The target is a NUDIX hydrolase from Roseobacteraceae.

Target sequence: MRLVACPVALHPDGAPRRLAIATHPQIALVHAEIAPNARPENTAAQALYAIGGLETRAALLLGTSDDIVAGERWHFALCRTVPPVRAQWQNAGPDGTLQRFGWLALDDTLPDGLTAPHDRAIDWIRAAL

Starting nanobody, numbered sequentially: QVQLQESGGGLVQPGGSLRLSCAASGFTFSSLLMSWVRQAPGEGREWVSYITAIMGNAYYADSVKGRFTIARDNVKNTLYLLMDSLKSDDTAVYYCARVDAGKRSNRDPRAIGVWGQGTQVTVSS

All structures and effects here come from computational prediction, not from measurement.

## Mutant 1

Q: In the starting design, the first baseline, binder L33 in CDR1 rests against target A127. Binder S105 in CDR3 hydrogen-bonds to the backbone of target D107 and touches D108. What does L33F+S105Y do?

A: The predicted effect is strongly negative, and no reliable binding pose emerges. One or both aromatic rings may be too bulky for these sites.

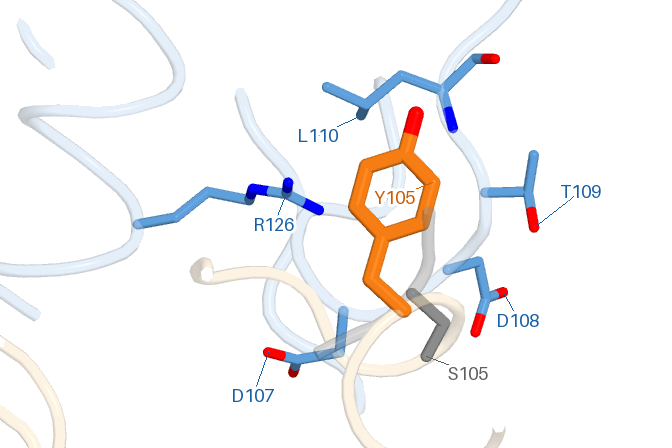
S105Y is overlaid on the baseline pose near target D107, D108 and T109, with the old side chain gray, the new one orange and target residues blue. Only one of the repeated predictions is pictured each time, with dashes for its possible hydrogen bonds; the text counts only contacts that most of the models share.

## Mutant 2

Q: Binder S31 in CDR1 only grazes target A127, while binder S105 meets target D107 and D108. How does S31P+S105R fare?

A: It is heavily disfavored by the calculation, which cannot place the binder with confidence. Proline may distort CDR1, or arginine may not fit where serine does.

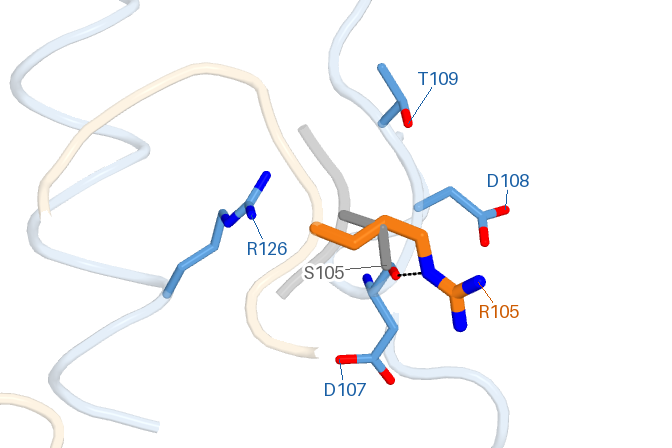
S105R is shown with target D107, D108, T109 and R126.

## Mutant 3

Q: Binder S31 brushes target A127, and binder N106 in CDR3 lightly touches target R17, L106, D107 and R126. What follows from S31D+N106W?

A: The result is a large negative predicted effect, with no dependable pose. Even a position with little contact may lack room for tryptophan, though the new charge could also be responsible.

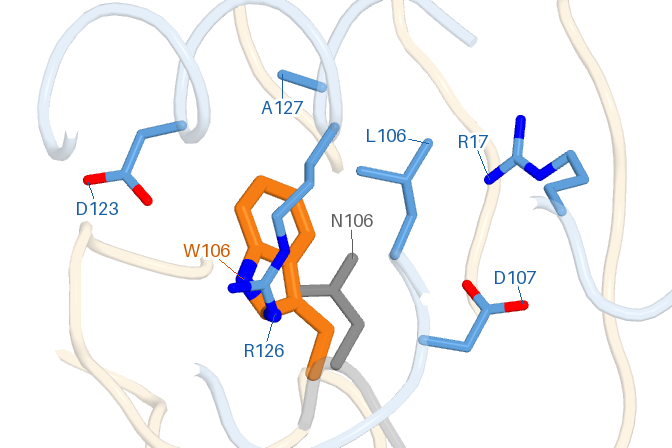
N106W appears among target R17, L106, D107 and R126.

## Mutant 4

Q: In CDR2, binder A53 and I54 form backbone-to-backbone hydrogen bonds with target A127 and A128, respectively. I54 also lies against target W124 and A128. What happens with A53Y+I54G?

A: The calculation strongly disfavors the pair and finds no convincing arrangement. Tyrosine may crowd the closely paired backbones, while glycine removes a hydrophobic side chain and may loosen the loop.

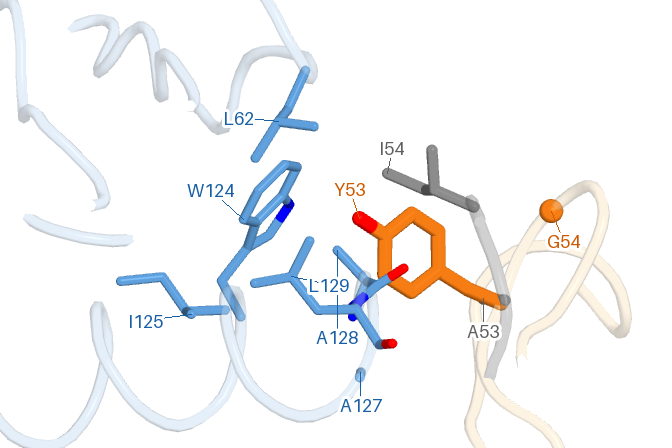
A53Y+I54G is overlaid on the baseline pose beside target W124, A127 and A128.

## Mutant 5

Q: Binder K103 in CDR3 touches target L110 and L114 and hydrogen-bonds to the backbones of L110, D112 and L114. Binder N106 makes only glancing contacts. What is the effect of K103R+N106L?

A: The predicted effect is positive, and this mutant becomes the baseline. R103 bonds to the backbones of target L110, P111 and L114 and adds a salt bridge to D119. Binder L106 pairs backbones with target D107 and packs against D107 and R126, while the binder's S105 backbone gains a bond to target T109. Arginine's reach and leucine's packing may both contribute.

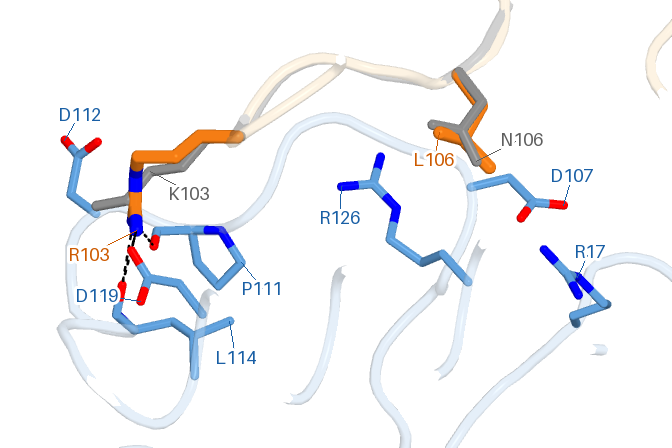
K103R+N106L is shown with target D107, P111, L114, D119 and R126.

## Mutant 6

Q: Binder L33 contacts target A127, and binder I54 contacts target W124 and A128. How does L33R+I54L compare with the new baseline?

A: It is disfavored by the calculation. R33 still touches target A127 and adds a hydrogen bond and salt bridge to D123, but sits near the positively charged R126. L54 trades target W124 for L62. Charge repulsion or the altered packing may outweigh the new bonds.

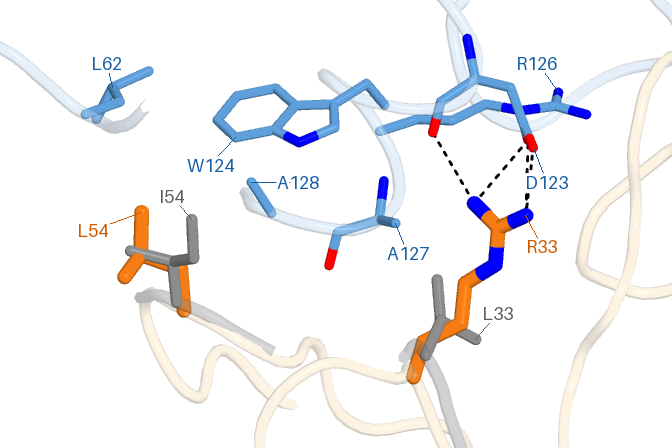
L33R+I54L is drawn with target L62, D123, W124 and R126.

## Mutant 7

Q: Binder I54 sits on target W124 and A128, and binder R107 in CDR3 forms a salt bridge with target D108. What does I54D+R107Y bring?

A: Its predicted effect is negative. D54 touches target A128 but loses the backbone bond and the W124 contact. Y107 exchanges the salt bridge for packing and a hydrogen bond with target D107, and binder Y50 gains a bond to target R17. A charge on the hydrophobic patch is a plausible cost.

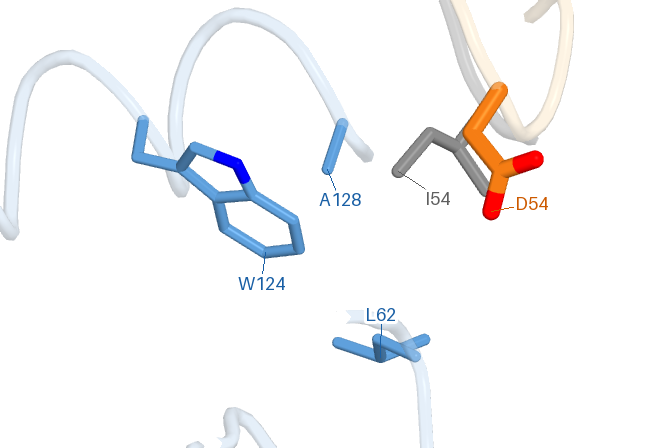
I54D appears beside target L62, W124 and A128.

## Mutant 8

Q: Binder L32 in CDR1 has no lasting target contact, whereas binder R107 pairs with target D108. Where does L32Y+R107K lead?

A: The calculation strongly favors it, and both edits join the baseline. Neither new residue touches the target consistently, so the salt bridge is gone, but the backbone of binder G102 gains a hydrogen bond to target D123. Direct contacts do not explain so large a gain; a change in loop shape might.

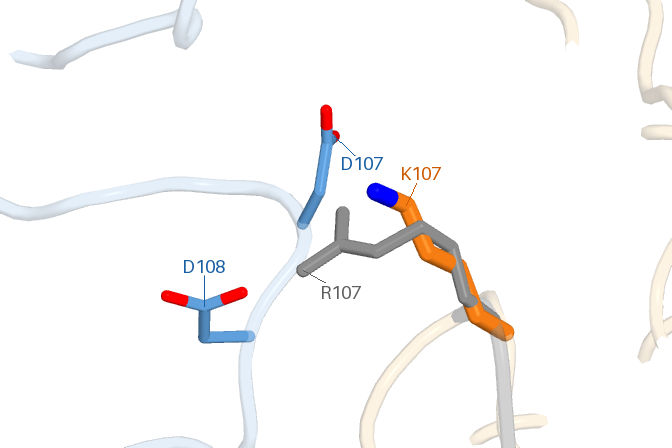
R107K is shown with target D107 and D108.

## Mutant 9

Q: Binder M55 in CDR2 pairs backbones with target A128 and leans on L129. Binder A101 in CDR3 skims target D123 and R126. How does M55L+A101S fare?

A: The predicted effect is negative. L55 keeps methionine's contacts and adds target L62, S101 packs against target D123, and binder R103 gains packing with target L110. These added contacts leave the decline unexplained.

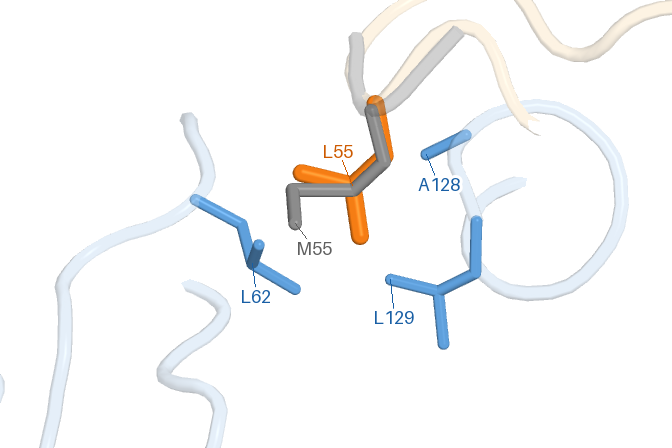
M55L is drawn with target L62, A128 and L129.

## Mutant 10

Q: Binder T52 in CDR2 touches target L129 and hydrogen-bonds to its backbone. In CDR3, the backbone of G102 bonds to target D123 and R126. What comes of T52V+G102E?

A: This pair is strongly disfavored by the calculation. V52 packs against target A128 and L129 but lacks threonine's hydroxyl and its hydrogen bond. E102 keeps only the bond to target R126. Both losses may matter, and glutamate may sit poorly near the target's acidic D123.

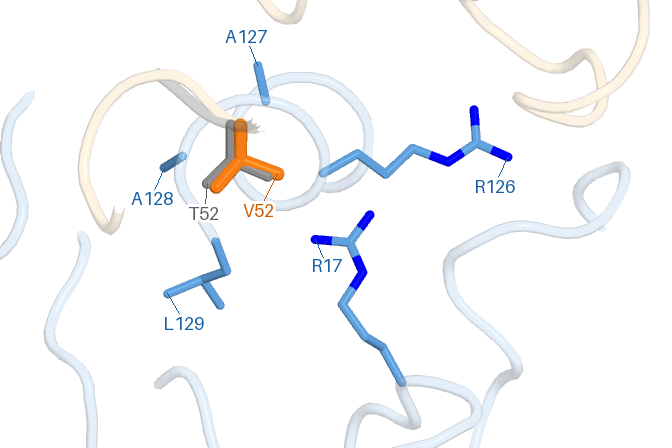
T52V appears with target R17, A128 and L129.

## Mutant 11

Q: Binder M55 meets target A128 and L129, while binder R103 engages target L110, P111, L114 and D119. What does M55I+R103Y do?

A: The predicted effect is sharply negative. I55 preserves methionine's contacts, but Y103 gives up arginine's for a backbone bond to target R126, and binder R104 takes over target L110. Binder Y50, Y59 and G102 also lose contacts. Losing arginine's network is the likelier cause, though the edits are not separated.

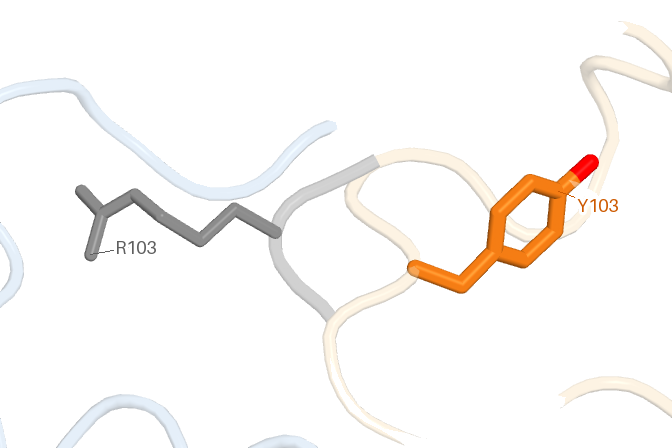
R103Y is shown with the baseline binder overlaid on the new pose and no target residue near enough to draw.

## Mutant 12

Q: The baseline still has M55 against target L129 and R103 paired with target D119. What about M55Y+R103Y?

A: The calculation heavily disfavors it and yields no trustworthy pose. Tyrosine cannot supply arginine's salt bridge, and a ring at binder position 55 may further disturb CDR2.

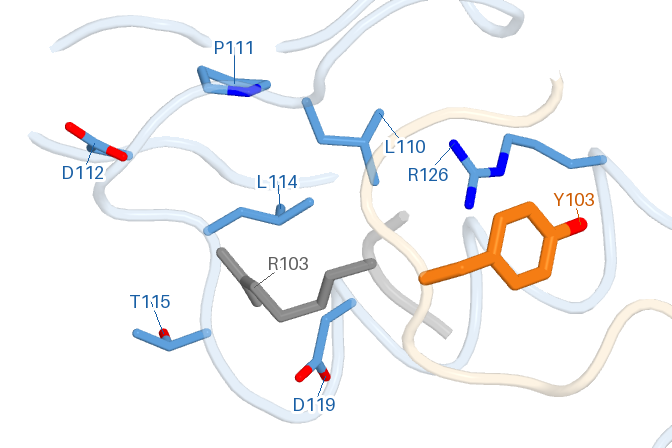
R103Y is drawn with target L110, P111, L114 and D119.

## Mutant 13

Q: Binder L33 and I54 cover target A127, W124 and A128 with aliphatic side chains. How does L33F+I54F turn out?

A: A large negative effect is predicted, and the binder's placement is uncertain. Both edits retain hydrophobic character, which suggests that size and shape also matter against this helix.

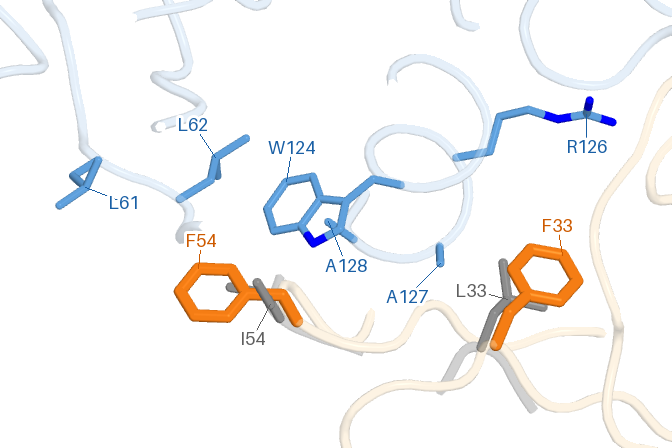
L33F+I54F appears with target L62, W124, A127 and A128.

## Mutant 14

Q: Binder R103 bonds to target L110, P111, L114 and D119, and binder L106 rests on target D107 and R126. What is the effect of R103K+L106V?

A: The mutant is disfavored by the calculation. V106 retains leucine's contacts, while K103 bonds to the target loop without the D119 salt bridge. Binder G102 and S105 lose their bonds to target D123 and T109, although binder Y50 gains contacts with target R17 and D107. Positive charge alone may be insufficient at position 103.

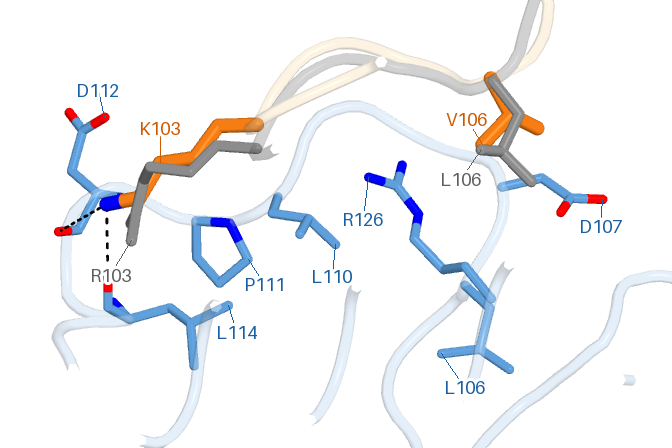
R103K+L106V is shown with target D107, L110, D112, L114 and R126.

## Mutant 15

Q: Binder T52 and M55 both touch target L129, and T52 also hydrogen-bonds to its backbone. What results from T52V+M55L?

A: The predicted effect is negative. V52 adds packing with target A128 but loses its hydrogen bond, and L55 reaches target L62. Binder Y50 gains a bond to target R17, while binder G102 loses its bond to target D123. The extra packing seems not to repay the lost bonds.

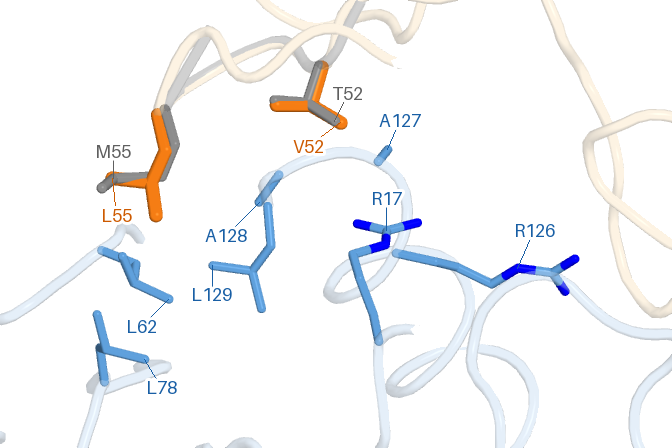
T52V+M55L is drawn with target R17, L62, A128 and L129.

## What this target wants

The best design is mutant 8, which carries L32Y+K103R+N106L+R107K. It has a confidently predicted interface and is strongly favored over the start.

Final sequence: QVQLQESGGGLVQPGGSLRLSCAASGFTFSSYLMSWVRQAPGEGREWVSYITAIMGNAYYADSVKGRFTIARDNVKNTLYLLMDSLKSDDTAVYYCARVDAGRRSLKDPRAIGVWGQGTQVTVSS

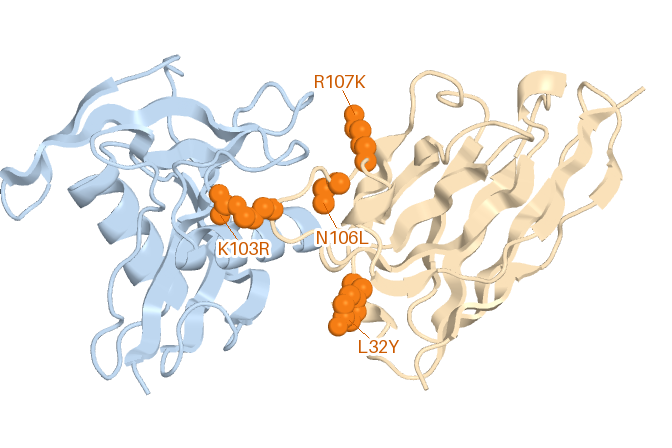
The final complex has the target in pale blue, the binder in pale orange and side chains that differ from the start as orange spheres.

The predictions favor a binder that holds the target's C-terminal A127, A128 and L129 through the backbones of A53, I54 and M55, supported by hydrogen bonds from T52 and N57. Aliphatic L33 and I54 and flexible M55 supply packing, while binder Y50 and Y59 meet target D107 and R17.

In CDR3, they favor arginine at 103, spanning the target's L110 to L114 loop and D119, alongside glycine at 102, a small serine at 105 and leucine at 106 against target D107 and R126. Binder Y32 and K107 are favored together despite lacking steady contacts.

The calculation disfavors mutants with aromatic rings at binder positions 33, 53, 54, 55, 103 or 106, bulk at 105, charge at 33, 54 or 102, or no hydroxyl at 52. Because the edits come in pairs, each of these single-position preferences remains an inference.